User: A phenylalanine sits on a loop rich in nonpolar residues at this site on the phytase-like domain-containing protein from Sphingomonadales. What does a 63-residue minibinder need there?

Target: MALGLAPGTWVRSAVPPPDYDSCVAITRLTDLPPRLGPFVTLNAWELDSNHHLFGSYSALRATAPGEFLTASDRGNVLRFTIEGDRLGIGPMARFNGEDRFAEKRASDIEALAIDPKSGTVWAAYEGLNAIERRDARLRSPTRVRPPSMQDWRSNSGPEAMLRFDDGRFIVIGEGTTRWTDDRMPAVLFARDPAEGDPGMSFAFSAPEDFRPTDIAALPDGRVLFLLRRIVFGLPPRFEIGLLVADPAQIAEGETWSGELLTVFSRPFPTDNYEGLAVEPTDGGYPVTITMISDDNDIAYQRTLVAQLYWDGRAGR

Starting binder: MTKKERELLREYQFNMKIKIIGAKELIDKYKKGYGEDKPAILAKLKMVFAQMAITTILYLAAL

Co-folded model of the target and the binder:
Amino acid sequence: MALGLAPGTWVRSAVPPPDYDSCVAITRLTDLPPRLGPFVTLNAWELDSNHHLFGSYSALRATAPGEFLTASDRGNVLRFTIEGDRLGIGPMARFNGEDRFAEKRASDIEALAIDPKSGTVWAAYEGLNAIERRDARLRSPTRVRPPSMQDWRSNSGPEAMLRFDDGRFIVIGEGTTRWTDDRMPAVLFARDPAEGDPGMSFAFSAPEDFRPTDIAALPDGRVLFLLRRIVFGLPPRFEIGLLVADPAQIAEGETWSGELLTVFSRPFPTDNYEGLAVEPTDGGYPVTITMISDDNDIAYQRTLVAQLYWDGRAGR
Amino acid sequence: MTKKERELLREYQFNMKIKIIGAKELIDKYKKGYGEDKPAILAKLKMVFAQMAITTILYLAAL
């Protein structure tokens, strides 16, 4: 049952308690570095669970102040809350768990978008080059395969998706058959792609060796990208990038890029972060940035949740 | 298992996680037809596998 997937039910009635049915151990991490470039560190937690629906998170969205929906590449979802320094676990479910004719195959969800006013949810599916819209209770699926995404590599698909408050969508894929360089195919939809908008095609260029893992809107019309790269070595490390870009610079057939604001790794709790959410303060800065990591189904690894604070200005 | 041994194992597992994820992404790029880059991708894969072997040897030696 997908009870915790109905954000209107949760947001408007009460502050939700931790969900004891989740069986998720939460450990708050201390001794964080005070800053990561222009960003101030706020919180980090380790989450640990043997629940079969837990883990492998690839997308994150704020559904209401302090309330989050995350989805996995196995088609599972988790809701959780953050109030100050406390993280509370909500329900876990399958994304399609309410379907009348639920398919057994779990879809590989790589990205989410949400309209917080209606609770409408969109999911992007890597293997299908598809976007699927569902209502706030994750029912009534409408799936589309936009023509502008048809030549994306079939086993790469969308990597990141963002809905702006004005109803535009950005979708970024991992690769296309149209070129061999490392630029990523992307589409800007003027309105909901599930309503048949054809979109405007462009390319995105990430900094060297970075892979975009998520994208979120900023209150000034810019976007924030979550990036990850792997630095091989003895020992190896993840490096996490936060990059700001201006969608007003997007033009058909052109390459869009942004400004890398920071790259961080240890001693900040760092893993394969793939989910990003941004929450404004009264519609503006400062913003709270929440990130969630993918444990990649490794049995002795834990899921990280981390929070940063940003006033919107690049460091000097 | 001692506290020191537990810490060594956890660090080993984390370092191997990073290399395994990186190798999987390189294998995927090799398969997806970045053909002009295939020799470079293969060289990097060989380096990563060599580093995995060295990492394992160093872990065993530290026990």

Reply: That is the target's F232, and both binder helices meet it. Every structure and binding outcome here is a computational prediction, not a measurement. Each design makes a substitution in the reference, the best binder so far, beginning with your starting sequence.

User: How would E25W change the interaction with the target?

Reply: It is predicted to weaken it greatly. E25, on the first helix, forms salt bridges with the target's R211 and R228. Bulky, neutral tryptophan cannot balance those charges, which may be why no reliable binding arrangement emerges.

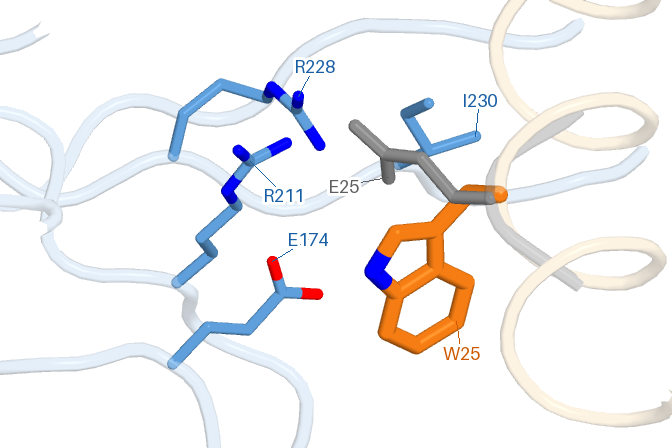
E25W is shown with the old side chain gray, the new one orange, and target residues E174, R211, R228 and I230 blue. Here and below, any dashes link polar atoms that lie close in one sampled model; the description keeps to bonds found in a majority of the models.

User: Does I21V disrupt the binder's association with the target?

Reply: Yes, severely, in the prediction. I21, a turn earlier, rests against the target's I230 and F238. With valine the binder's placement is uncertain, suggesting that even one carbon matters on this hydrophobic patch.

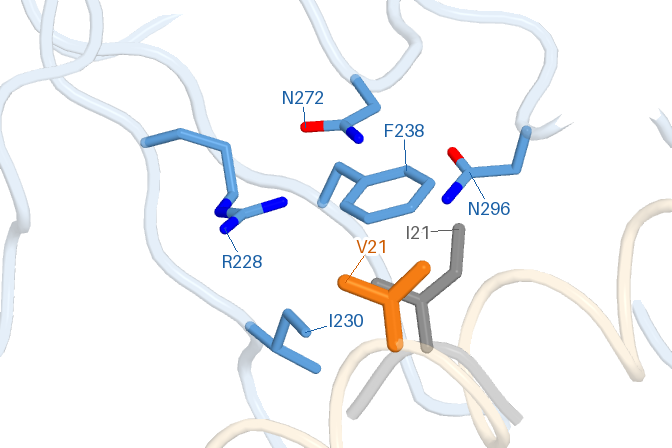
I21V is shown with target residues I230, F238 and N296.

User: Suppose E25D were introduced. What would happen to binding?

Reply: It is expected to weaken sharply, with no dependable pose. Aspartate keeps the charge but is shorter, so it probably struggles to reach the target's R211 and R228.

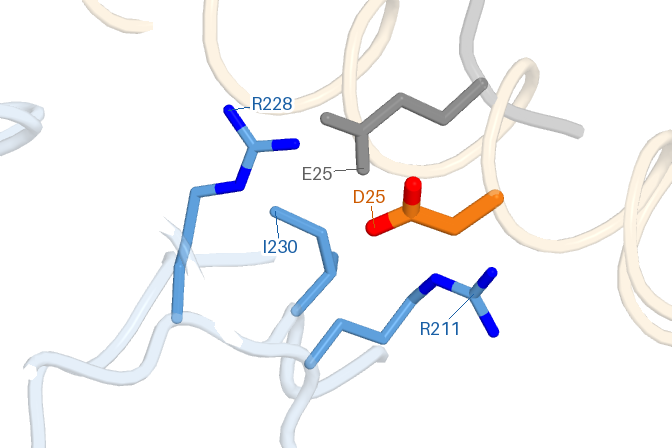
E25D appears beside target residues R211, R228 and I230.

User: Does Q51L reduce affinity?

Reply: Yes, predicted affinity falls steeply. Q51, on the second helix, touches the target's G233 and L234 and hydrogen-bonds to the G233 backbone. Leucine retains only the L234 contact. The binder shifts, parting its K17 from target I298 and its I18 from target I230, so the hydrogen bond may help position it.

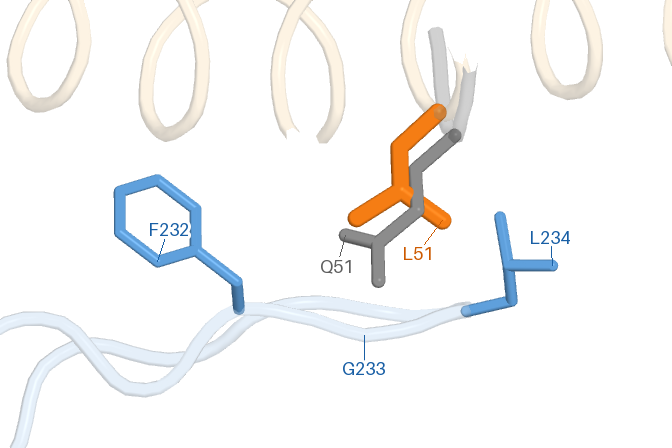
Q51L is shown with target residues F232, G233 and L234.

User: State how K17Y alters the interaction.

Reply: The modelled interaction is greatly diminished. K17, on the first helix, pairs with the target's D271 and lies against its I298. Tyrosine removes the positive charge, a plausible reason the binder no longer docks convincingly.

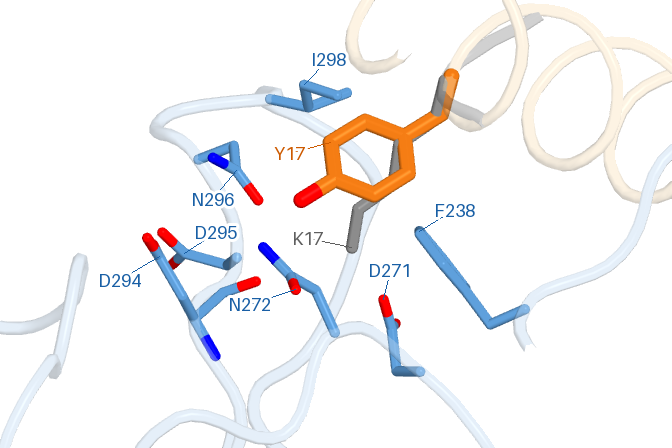
K17Y appears among target residues D271, D294, N296 and I298.

User: How would E36D change the interaction?

Reply: It is predicted to strengthen it, and this design becomes the reference. Neither acid, on the second helix, touches the target steadily. Elsewhere, binder K17 gains a hydrogen bond to target N296, while binder K32 stops packing against target N155. These contacts do not clearly explain the gain.

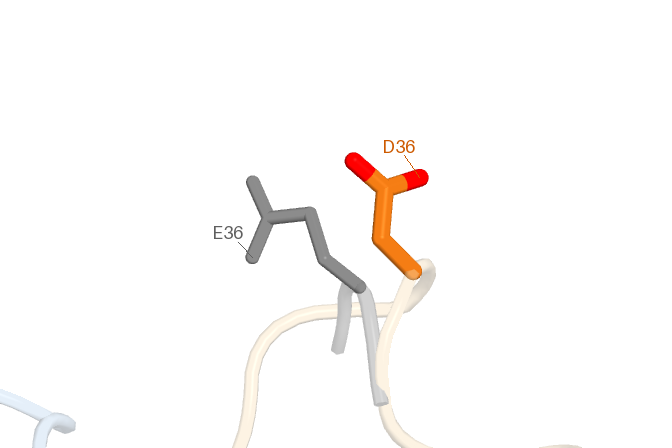
E36D is shown in close-up on the binder.

User: With D36 in place, does I21V disrupt association?

Reply: Yes, predicted association is weaker. Valine keeps the target's I230 and meets its N296 but loses F238, again suggesting too little hydrophobic reach. Binder K32 gains a salt bridge to target E174, while binder L9 and R10 lose contacts around target Y300 and Q301.

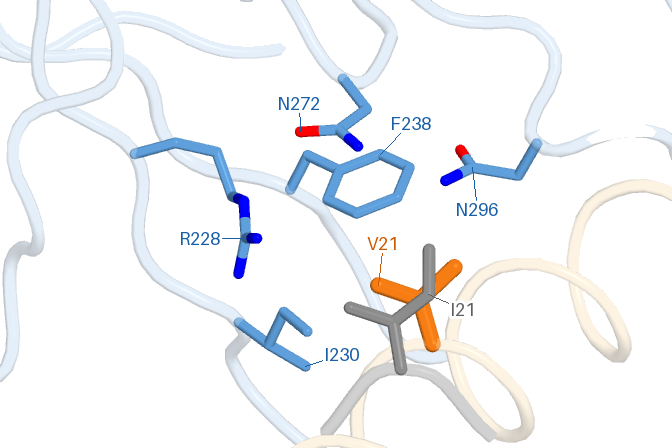
I21V appears beside target residues I230, F238 and N296.

User: Suppose F14V were introduced. What would happen?

Reply: Binding is expected to weaken greatly. F14, on the first helix, spreads across the target's F238, R266, D271 and Q301. Valine probably cannot cover that surface, and no trustworthy pose results.

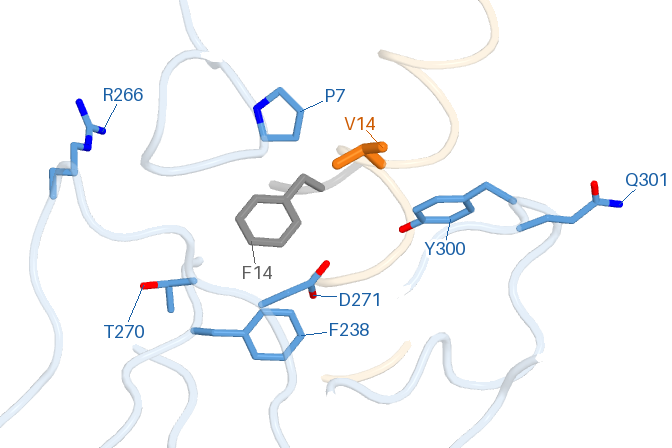
F14V is shown with target residues F238, R266, D271 and Q301.

User: Does K44L reduce affinity?

Reply: Yes, computed affinity drops sharply. K44, on the second helix, lies against the target's F232, whereas the leucine design has no clear placement. Lysine's long, flexible chain may fit the ring better than a branched one.

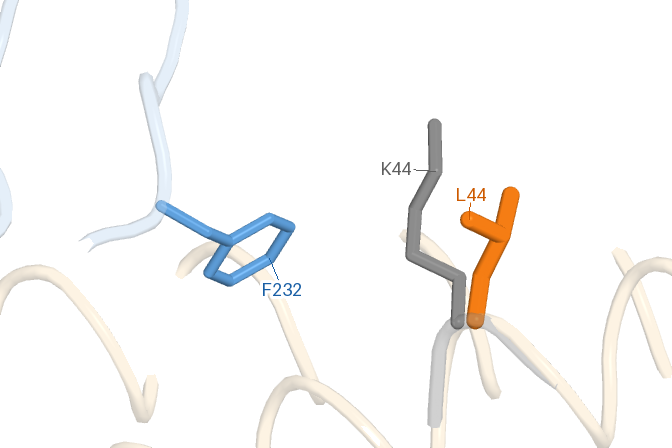
K44L appears beside target residue F232.

User: State how E25K alters the interaction.

Reply: It is greatly diminished in the prediction, with no reliable docking. Lysine replaces the salt bridges to the target's R211 and R228 with likely repulsion.

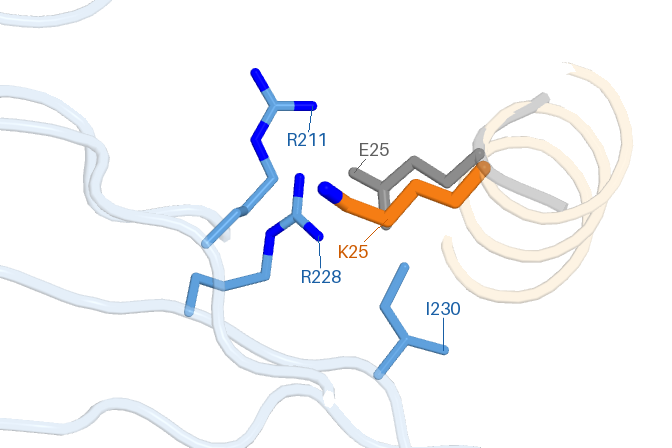
E25K is shown with target residues R211, R228 and I230.

User: How would V48I change the interaction?

Reply: It is predicted to weaken it greatly. Both side chains touch the target's F232 from the second helix. The binder gains contacts with target D295, N296 and N155, but its L9 and R10 lose those around target Y300 and Q301. Extra bulk may nudge the helices, though the contacts leave the size of the loss unexplained.

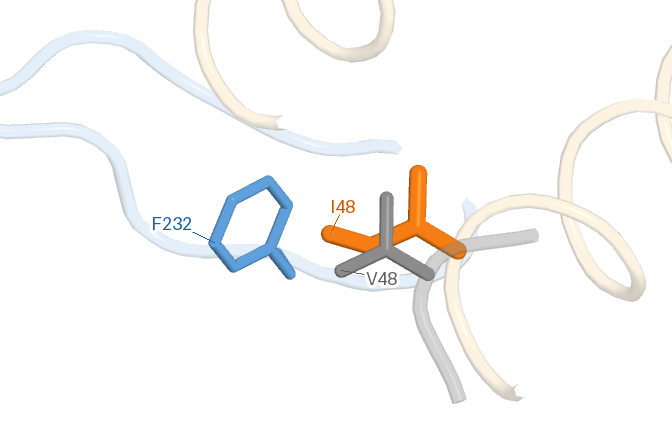
V48I appears beside target residue F232.

User: Does E11A disrupt association?

Reply: Yes, modelled association suffers badly. E11, on the first helix, forms a salt bridge with the target's R266. With alanine the binder sits differently, putting this position against target I230 and F232. The charge pair probably helps set its orientation.

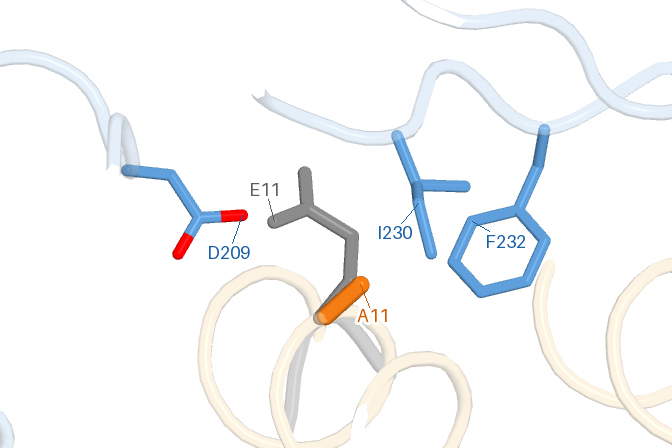
E11A is shown with target residues D209, I230 and F232.

User: Suppose I18Y were introduced. What would happen?

Reply: Predicted binding becomes much weaker. I18, on the first helix, nestles among the target's I230, P236, R237 and F238. Tyrosine is probably too large for that space, and the pose becomes uncertain.

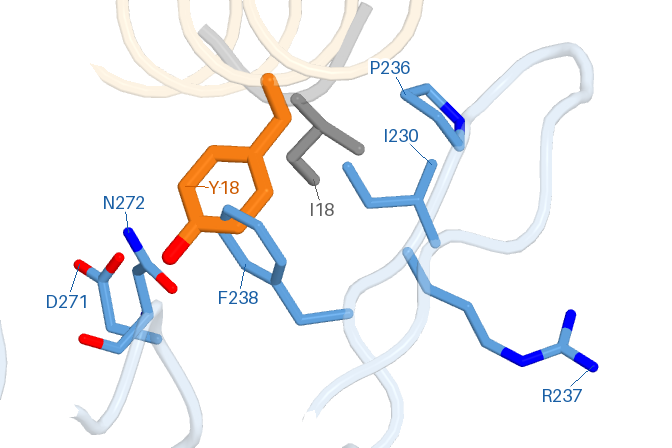
I18Y appears among target residues I230, P236, R237 and F238.

User: Does I18V reduce affinity?

Reply: Yes, by a large predicted margin. Valine keeps isoleucine's partners, but binder N15 leaves target P236 and binder K19 loses its hydrogen bond to target G233. Binder Q51 trades packing against G233 for P236. A smaller side chain may change how this target loop seats.

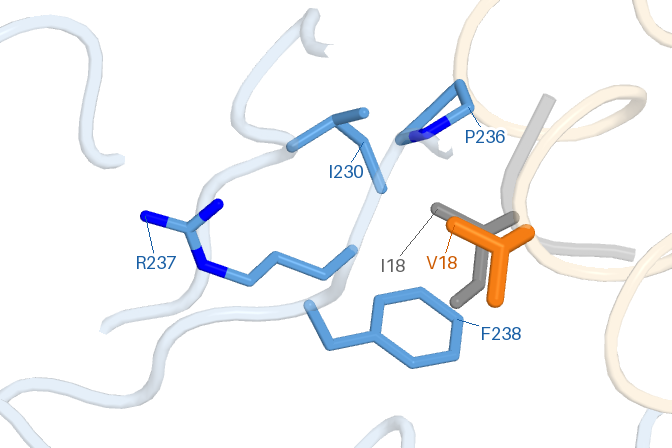
I18V is shown with target residues I230, P236, R237 and F238.

User: State how K19Y alters the interaction.

Reply: The predicted interaction is enhanced, so Y19 joins D36 in the reference. Like lysine, this first-helix tyrosine hydrogen-bonds to the target's G233 backbone and touches its P236, but a flat ring may suit proline better. Binder I21 also reaches target N296 and binder K32 pairs with target E174, while binder L9 and R10 lose contacts around target Y300 and Q301. Those last contacts therefore seem dispensable.

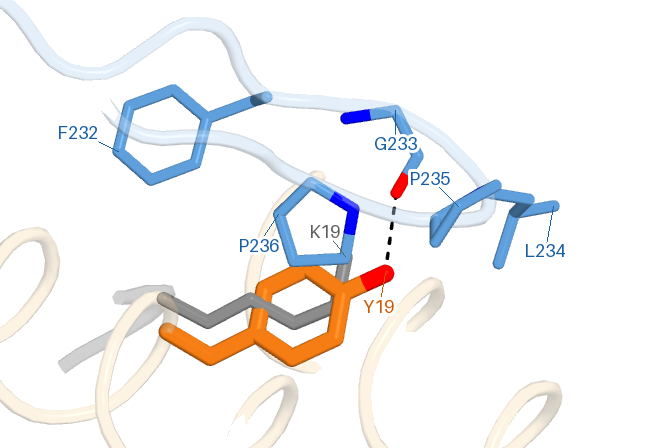
K19Y appears beside target residues F232, G233 and P236.

User: How would Q51N change the interaction?

Reply: It is expected to weaken it. Q51 now touches the target's F232, G233 and L234 and hydrogen-bonds to the G233 backbone. Asparagine keeps only L234, presumably because its amide falls short.

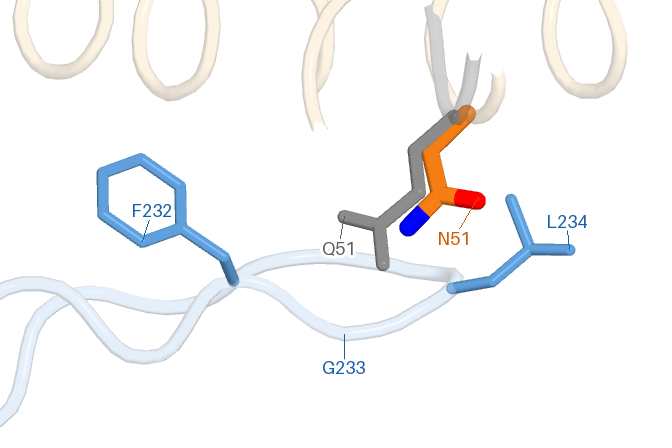
Q51N is shown with target residues F232, G233 and L234.

User: Which design is best overall?

Reply: E36D+K19Y, predicted to bind far better than the start: MTKKERELLREYQFNMKIYIIGAKELIDKYKKGYGDDKPAILAKLKMVFAQMAITTILYLAAL

In its confidently modelled interface, binder D36 and D37 form salt bridges with target R178, and both helices pack against target W179.

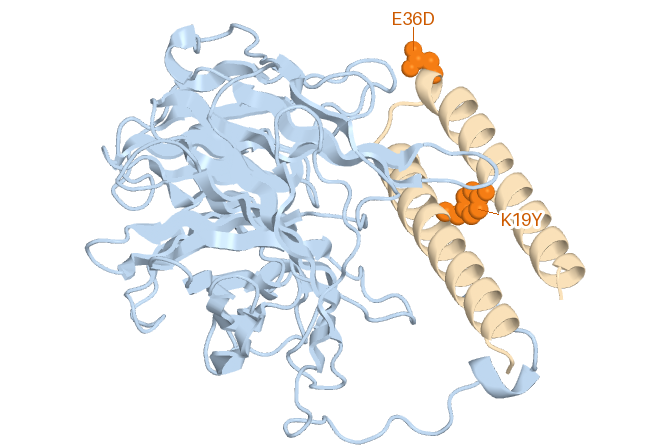
The whole complex shows the target pale blue, the binder pale orange, and the E36D+K19Y side chains as orange spheres.

User: What does this target want from a binder?

Reply: The predictions favor complementary charges with enough reach: binder E25 for target R211 and R228, binder E11 for target R266, and binder K17 for target D271. They favor closely sized hydrophobic side chains, with the binder's F14, I18 and I21 around target F238, and its V48 and the carbon chain of its K44 against target F232.

The target's G233 backbone suits long hydrogen-bond donors, the binder's Y19 and Q51. Aspartate is preferred to glutamate at binder position 36, for less clear reasons. The predictions argue against removing or reversing the paired charges, shortening E25 or Q51, and resizing the packing residues, even by one carbon.